The target is a DUF2384 domain-containing protein from Deinococcus, or possibly one domain of it. Its binding site is a largely hydrophobic patch of helices, bordered by charged loop residues.

Target sequence: MNAHAHSQQPQAPRADLARILETEDYSLENIEAVALSLGGRQGADHFLNKRFPELGGRTPEEAVNDGDGEGVMYFLLRF

Starting binder, a 125-residue nanobody: QVQLVESGGGSVQAGGSLRLSCVASGDISSLRILGWFRQAPGKEREGVAALSILFGLTYYADSVKGRFTVSLDNAKNTVYLQMNSLKPEDTALYYCAALRGILLREIPPSEVDYWGQGTQVTVSA

Here is the predicted structure of the unmutated complex.
């Protein structure tokens, strides 16, 4: 979990990972927020637009639409 | 357990090009960084290039920027190092490296989780 760098990048998006995991809200919106926190805009765009063998050849969006948002979040966080 | 197998090393004249390949196999779903290190005779092993698997971000040592390109074919679990404009000082044993850590930065060898056996690159003047 990224400890927020409040003084260094005030414009950087951040995710409330504790809240997301507690509520199990694995929507595409929350997945994007976590990806932004980890890899910035460029890294998040790369992640969201790429097909991964670990997601059965799907993009994160396709997997979420199939109901596998939990799987996408855990892949992203390496649970 | 992860296995890394390098190929593509060889001898070339200065100004030439080589492309190294590294196939990752085994329990690779936890890997987050793939990269290349090198070790010249009498020198310490040093990082050359690395790539974040999930985010596509890259890192290069200053000595190779603009000449070397790291890339990944995720479907083949293969990381490449395209080496252009080679110089005699690029002569070294090149190692594929893999990490479970997510932060892309200059990585000391002690933080590498898995090593390949290395492939020799020799650049003659």
């Amino acid at each position: 979990m990224n400890a927020h760098a409040h003084s260094q990048q005030p414009q950087a998006p951040r995710a409330d990972l504790a809240r997301i995991l507690e509520t199990e809200d694995y929507s595409l919106e929350n997945i994007e927020a976590v990806a932004l926190s980890l890899g910035g805009r460029q890294g998040a765009d790369h992640f969201l637009n790429k097909r991964f063998p670990e997601l059965g050849g799907r993009t994160p969006e396709e997997a979420v639409n199939d109901g596998d948002g939990e799987g996408v979040m855990y892949f992203l966080l390496r649970f | 357990q992860v296995q890394l197998v390098e190929s593509g090393g060889g001898s070339v004249q200065a100004g030439g090009s080589l492309r190294l390949s590294c196939v990752a196999s085994g329990d690779i779903s936890s890997l987050r960084i793939l990269g290349w290190f090198r070790q010249a005779p009498g020198k310490e092993r040093e990082g050359v290039a690395a790539l974040s698997i999930l985010f596509g971000l890259t890192y290069y040592a200053d000595s190779v920027k603009g000449r070397f390109t790291v890339s990944l074919d995720n479907a083949k679990n293969t990381v490449y190092l395209q080496m252009n404009s080679l110089k005699p000082e690029d002569t070294a044993l090149y190692y594929c490296a893999a990490l479970r850590g997510i932060l892309l930065r200059e990585i000391p060898p002690s933080e590498v989780d898995y090593w390949g056996q290395g492939t020799q690159v020799t650049v003659s003047a």

Residues are numbered sequentially along each chain, not by an antibody scheme. All structures and outcomes here are computed predictions, unverified by measurement.

At the outset, the binder's CDR2 loop lays Leu54, Phe55 and Leu57 across the patch. Arg32 in CDR1 hydrogen-bonds to the backbone of target Phe75, while Ile102 in CDR3 rests on target Leu38. Binder Arg32 and Arg100 both lie near the like-charged target Arg78. Every mutation is in the binder, and each mutant is compared with the parent sequence, the best design up to that point.

Q: Is the S29L+F55D+R100Y mutant a weaker or stronger partner for the target?

A: Much weaker, the prediction says, and it has no reliable pose. In the parent, Ser29 grazes target Glu54, Arg100 makes a backbone hydrogen bond to target Arg78, and Phe55 covers target Leu38, Gly39, Gly43, Phe47 and Leu76. Putting charged aspartate on that greasy surface is the likeliest problem, though the mutations are not separated.

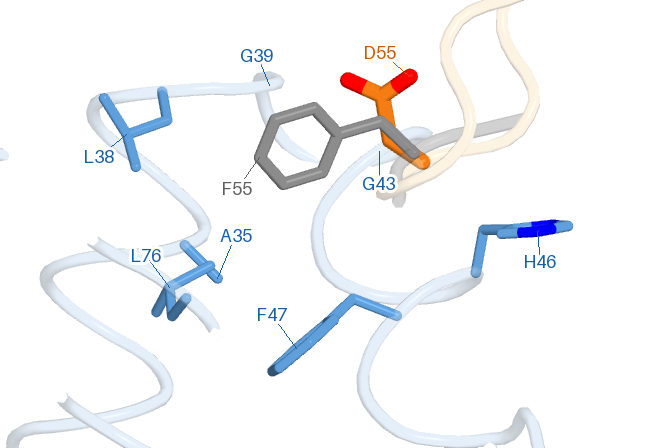
F55D overlaid on the parent pose near target Leu38, Phe47 and Leu76, with the old side chain gray, the new one orange and target residues blue. Dashes in these pictures mark polar contacts in a single prediction; the text goes by what most predictions agree on, which may be fewer bonds.

Q: Quick sanity check on L99F+G101R: gain, loss, or wash?

A: A predicted loss. Binder Leu99 has no stable contact and Gly101 only brushes target Arg78. The mutant cannot be placed confidently, and these sparse contacts do not explain why.

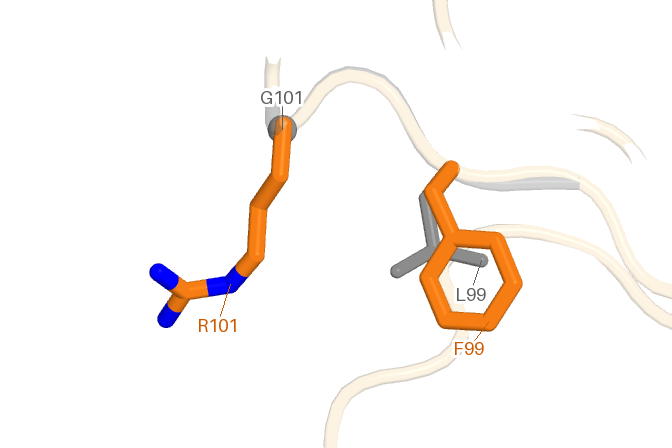
L99F+G101R overlaid on the parent pose, with no target residue close enough to draw.

Q: What happens to binding when the nanobody carries I53D+F55Q+G101Y?

A: Predicted binding deteriorates sharply, leaving no dependable pose. The parent's Ile53 lightly touches target His46 and Lys50, and its Gly101 is peripheral. Glutamine at 55 is uncharged but lacks phenylalanine's broad nonpolar face, a plausible cause among the three changes.

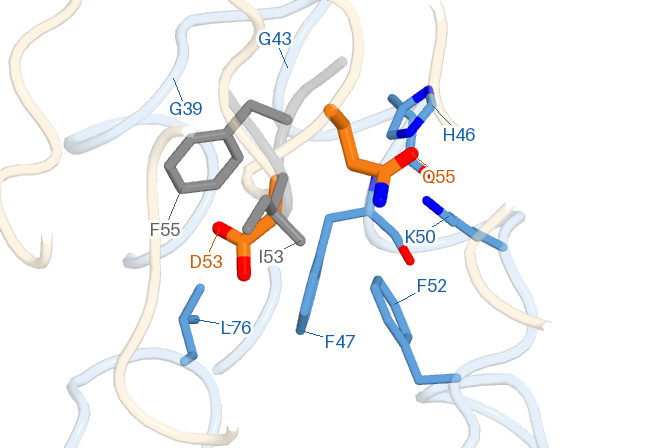
I53D and F55Q overlaid on the parent pose near target His46, Phe47, Lys50 and Leu76.

Q: Does R100Y+L104I+P108V make a weaker or stronger partner?

A: Stronger, by prediction. Binder Tyr100 packs against target Arg78, where arginine offered a backbone hydrogen bond but also a like charge. An aromatic ring suits arginine's flat, positive end, so this may drive the gain. Binder Ser30 now meets Arg78 too. Positions 104 and 108 make no lasting contact before or after, though they could influence loop shape. All three mutations enter the parent sequence.

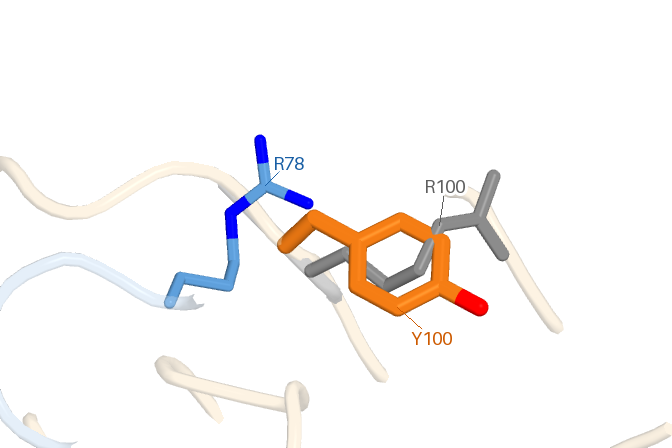
R100Y beside target Arg78.

Q: Is I102V+L103I a gain, a loss, or a wash?

A: A wash, as modelled. Binder Ile102 and Leu103 only skim target Leu38 in this parent, and their replacements make no persistent contact. Such faint touches apparently cost little to lose. The parent stays.

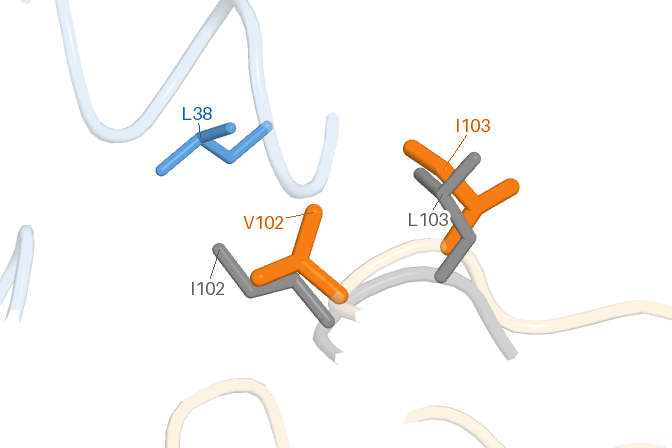
I102V+L103I near target Leu38.

Q: What happens to binding with L54M+F55Y?

A: It is predicted to deteriorate badly, and the pose becomes uncertain. The parent's Leu54 nestles among target Phe47, Phe52, Phe75 and Leu76, next to the surface that Phe55 covers. Both swaps look conservative, but methionine changes the shape and tyrosine adds a hydroxyl that needs room and a partner. Either could upset a close fit.

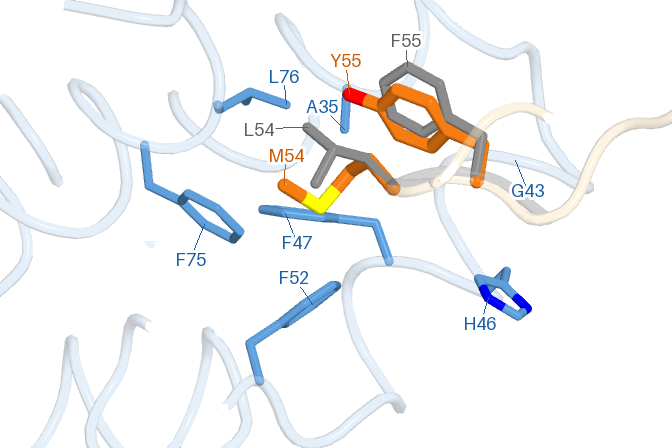
L54M+F55Y overlaid on the parent pose near target Phe47, Phe52, Phe75 and Leu76.

Q: Is the S30Q+G101R mutant a weaker or stronger partner?

A: Stronger, the model suggests. Binder Gln30 keeps serine's packing on target Arg78, with a longer neutral side chain to offer. Position 101 stays out of steady contact. New packing appears between binder Ser29 and target Glu54, binder Arg32 and target Phe75, and binder Leu103 and target Leu38, suggesting a snugger fit overall. Both mutations are kept. G101R is therefore tolerable here, which casts some suspicion on L99F in the earlier pairing.

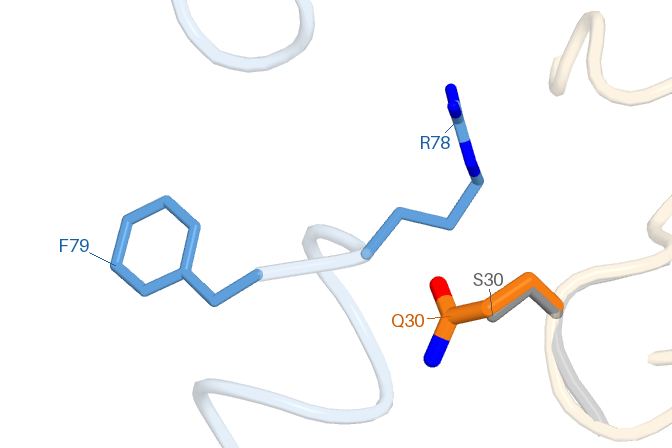
S30Q near target Arg78 and Phe79, with the old binder overlaid on the new pose.

Q: Quick check on R32D+L57S: gain, loss, or wash?

A: A large predicted loss, without a trustworthy pose. The parent's Arg32 hydrogen-bonds to the target's Phe75 backbone and packs against Phe75 and Arg78. Aspartate is short and cannot donate that bond through its side chain. Serine, meanwhile, is too small to cover target Gly39, Gln42 and Gly43 as Leu57 does. Both changes may contribute.

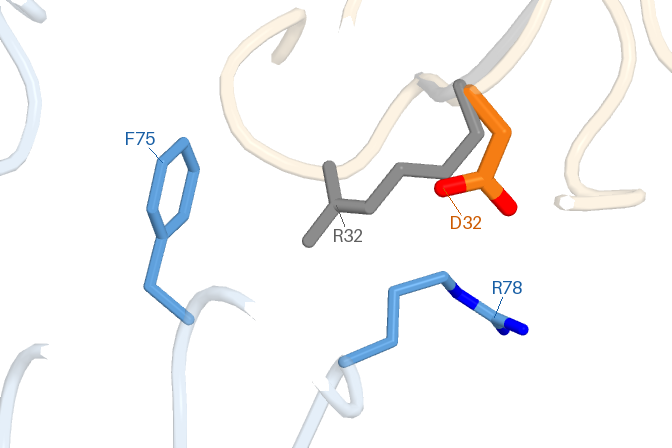
R32D overlaid on the parent pose near target Phe75 and Arg78.

Q: What happens when the binder carries S29P+R32G?

A: Modelled binding deteriorates greatly, and no convincing pose emerges. Glycine removes the side chain with which binder Arg32 reaches target Phe75 and Arg78. Proline replaces Ser29, which leans on target Glu54, and may also constrain CDR1.

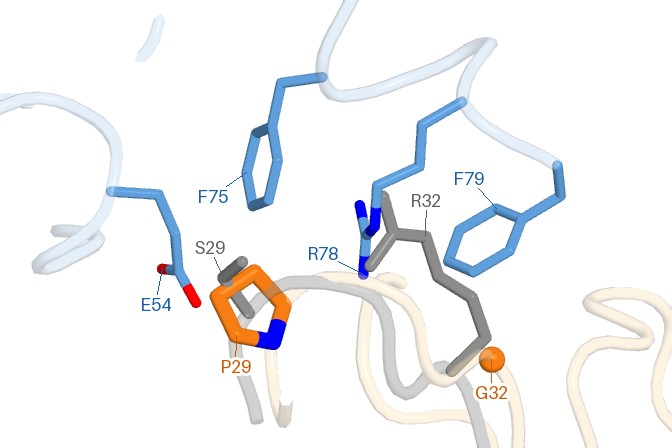
S29P+R32G near target Glu54, Phe75, Arg78 and Phe79.

Q: Does S29R+R105N give the target a weaker or stronger partner?

A: Stronger, it appears from the prediction. Binder Arg29 packs against target Glu54, as serine did, and brings a complementary charge, although no salt bridge is seen. Position 105 has no regular contact in either form. Charge matching is a reasonable but unisolated explanation, and both mutations join the parent.

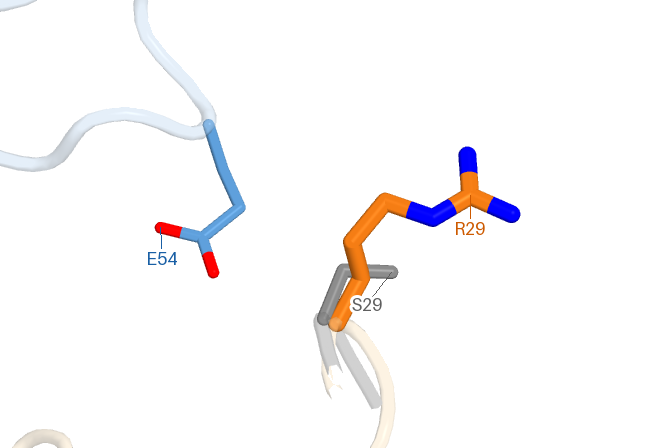
S29R beside target Glu54.

Q: Is R32G+G56L a gain, a loss, or a wash?

A: A heavy loss in the model, with no settled pose. The binder again gives up Arg32's hydrogen bond to the target's Phe75 backbone, a recurring clue. Leucine also adds bulk where Gly56 just grazes target His46, so the blame may be shared.

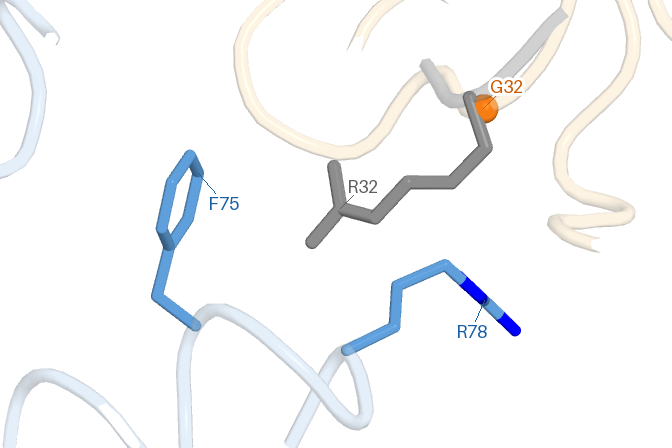
R32G overlaid on the parent pose near target Phe75 and Arg78.

Q: What happens to binding with Q30G+L54V?

A: Predicted binding falls steeply. Binder Val54 retains target Phe47 but loses leucine's contacts with Phe52, Phe75 and Leu76. Valine is hydrophobic, yet seems too short to fill this pocket. Binder Gly30 also keeps only a faint touch on target Arg78, so both spots lose packing.

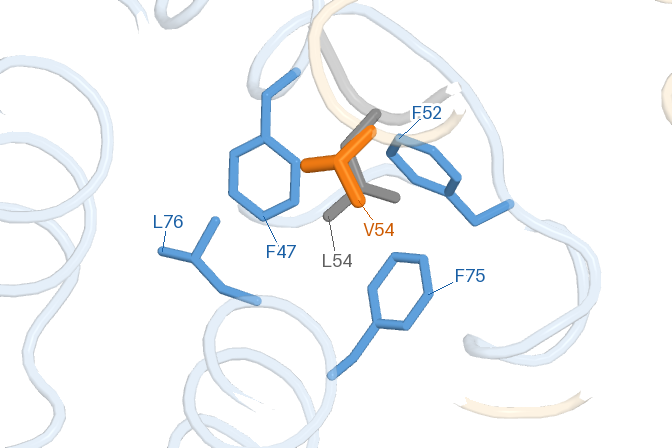
L54V among target Phe47, Phe52, Phe75 and Leu76.

Q: Is the R32E+L103D mutant a weaker or stronger partner?

A: Far weaker, as computed, and the pose shifts. Binder Glu32 loses the hydrogen bond to target Phe75 and hardly reaches target Arg78, despite their opposite charges. Asp103 leaves target Leu38, a poor partner for an acid, and merely brushes target His6. Binder Arg29 gains a backbone hydrogen bond to Arg78, but Tyr100 stops packing there. Also gone are binder Ile53's backbone hydrogen bond to target Lys50 and binder Phe55's contact with target Ala35, both present in this parent.

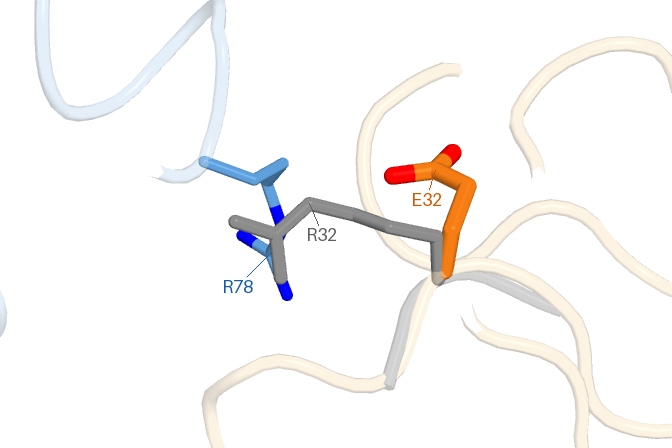
R32E near target Arg78, with the old binder overlaid on the new pose.

Q: Quick check on L54F+Y100L: gain, loss, or wash?

A: A large computed loss. Binder Phe54 touches the same pocket residues as leucine, but the pose moves, pulling binder Phe55 off target Ala35 and Leu57 off target Gly43. The ring may be too bulky. Binder Leu100 still packs on target Arg78 but lacks the backbone hydrogen bond that Tyr100 makes in this parent.

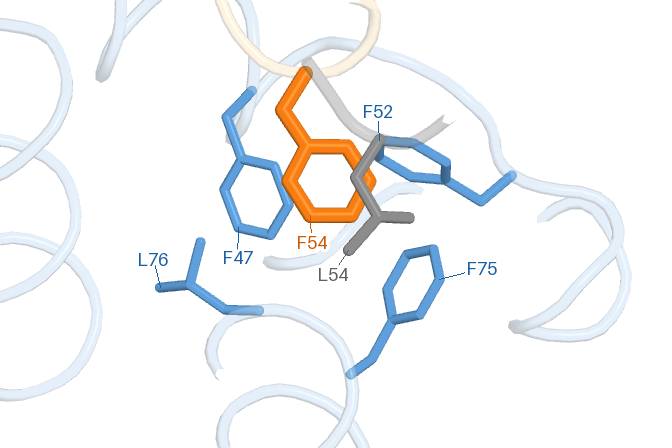
L54F among target Phe47, Phe52, Phe75 and Leu76.

Q: What happens when the binder carries R32W+F55K?

A: Binding is expected to deteriorate severely, and the pose is unresolved. Tryptophan is large but unlikely to reproduce binder Arg32's reach to the target's Phe75 backbone. Lysine brings a charge to the nonpolar surface around target Leu38, Phe47 and Leu76, where the parent has Phe55. Either change could be costly.

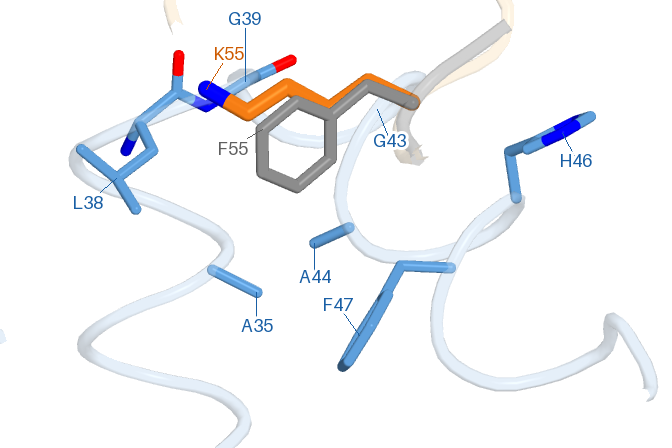
F55K overlaid on the parent pose near target Ala35, Leu38, Gly43 and Phe47.

Q: Does Q30E+G56L make a weaker or stronger partner?

A: Weaker, by prediction. Binder Glu30 adds a salt bridge to its packing on target Arg78, and Leu56 presses on target His46, which glycine scarcely touched. However, binder Ile53 loses its bond to target Lys50 and Phe55 leaves target Ala35. A side chain at 56 may displace CDR2 enough to outweigh the attractive new contacts.

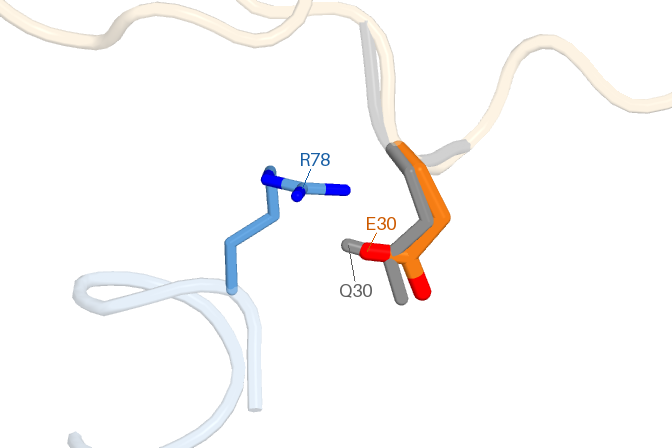
Q30E beside target Arg78, with the old binder overlaid on the new pose.

Q: Is G56N+Y100S a gain, a loss, or a wash?

A: A substantial predicted loss. Binder Asn56 packs on target His46, and the same Ile53 and Phe55 contacts vanish, consistent with CDR2 needing glycine's small size or flexibility. Binder Ser100 still meets target Arg78, but without tyrosine's ring or the backbone hydrogen bond.

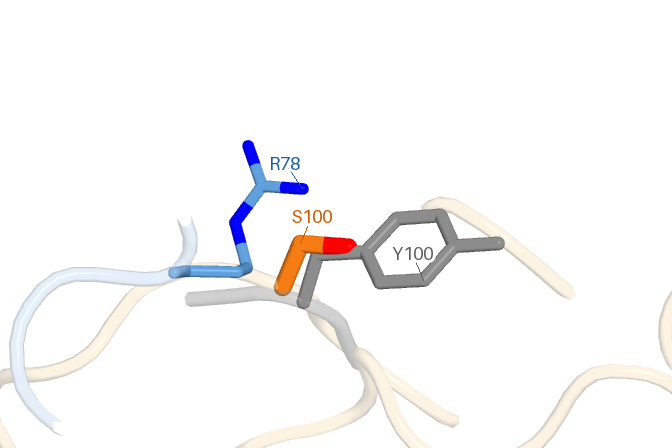
Y100S beside target Arg78.

Q: What happens to binding with R29N+L57V+Y100I?

A: It drops markedly in the model, which finds no secure pose. The binder gives up a positive charge beside target Glu54, some reach across target Gly39, Gln42 and Gly43, and the ring against target Arg78. Their separate costs are unknown.

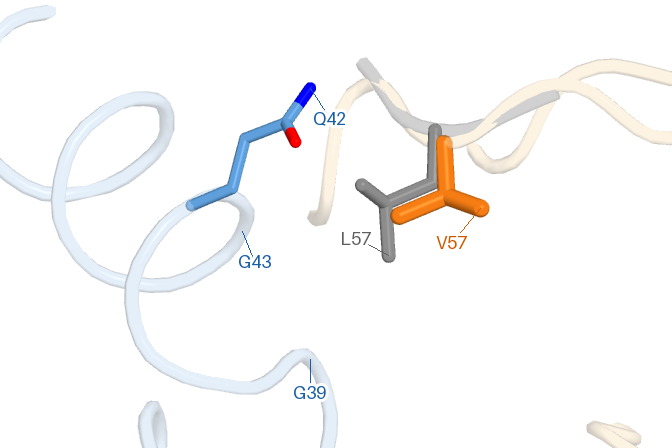
L57V overlaid on the parent pose near target Gly39, Gln42 and Gly43.

Q: Is the G56D+Y100Q+L103Y mutant a weaker or stronger partner?

A: Much weaker, the prediction indicates. Binder Asp56 contacts target His46, and once more Ile53 and Phe55 lose their holds on target Lys50 and Ala35. Binder Gln100 loses the hydrogen bond and most of the packing on target Arg78, Tyr103 leaves target Leu38, and Arg29 leaves target Glu54. The interface seems to loosen across all three loops.

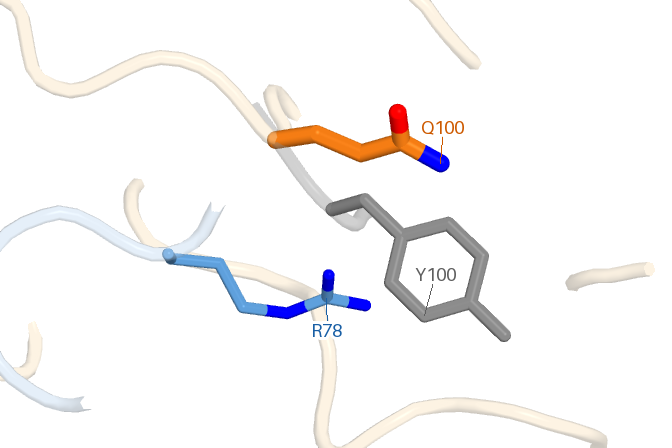
Y100Q near target Arg78.

The best design overall carries S29R+S30Q+R100Y+G101R+L104I+R105N+P108V. It is predicted to bind far better than the start, with a confidently modelled interface.

Final sequence: QVQLVESGGGSVQAGGSLRLSCVASGDIRQLRILGWFRQAPGKEREGVAALSILFGLTYYADSVKGRFTVSLDNAKNTVYLQMNSLKPEDTALYYCAALYRILINEIVPSEVDYWGQGTQVTVSA

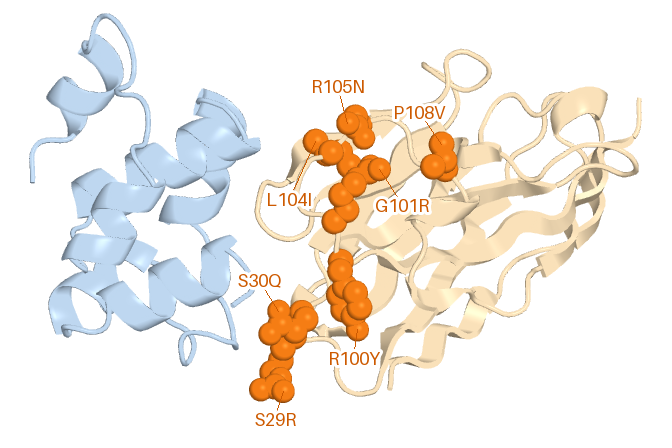
The final complex, with the target pale blue, the binder pale orange and side chains that differ from the start as orange spheres.

Because the mutations come in groups, the lessons for single positions are inferences. The predictions favor a closely fitted hydrophobic CDR2: Leu54 in the target's phenylalanine-rich pocket, Phe55 across target Leu38, Phe47 and Leu76, and Leu57 over the helix surface at target Gly39 to Gly43. Gly56 appears to let this loop settle, preserving binder Ile53's backbone bond to target Lys50.

Around that core, they favor binder Arg32 as a long hydrogen-bond donor to the target's Phe75 backbone, aromatic Tyr100 and neutral Gln30 against target Arg78, and positive Arg29 beside target Glu54. Aliphatic residues at binder 102 and 103 suit target Leu38, with some apparent latitude. They disfavor polar or charged groups at binder 55, a changed size or shape at 54, shorter residues at 57, any side chain tried at 56, and replacing Arg32 or Tyr100, even with an acid at 32 to match the charge of target Arg78.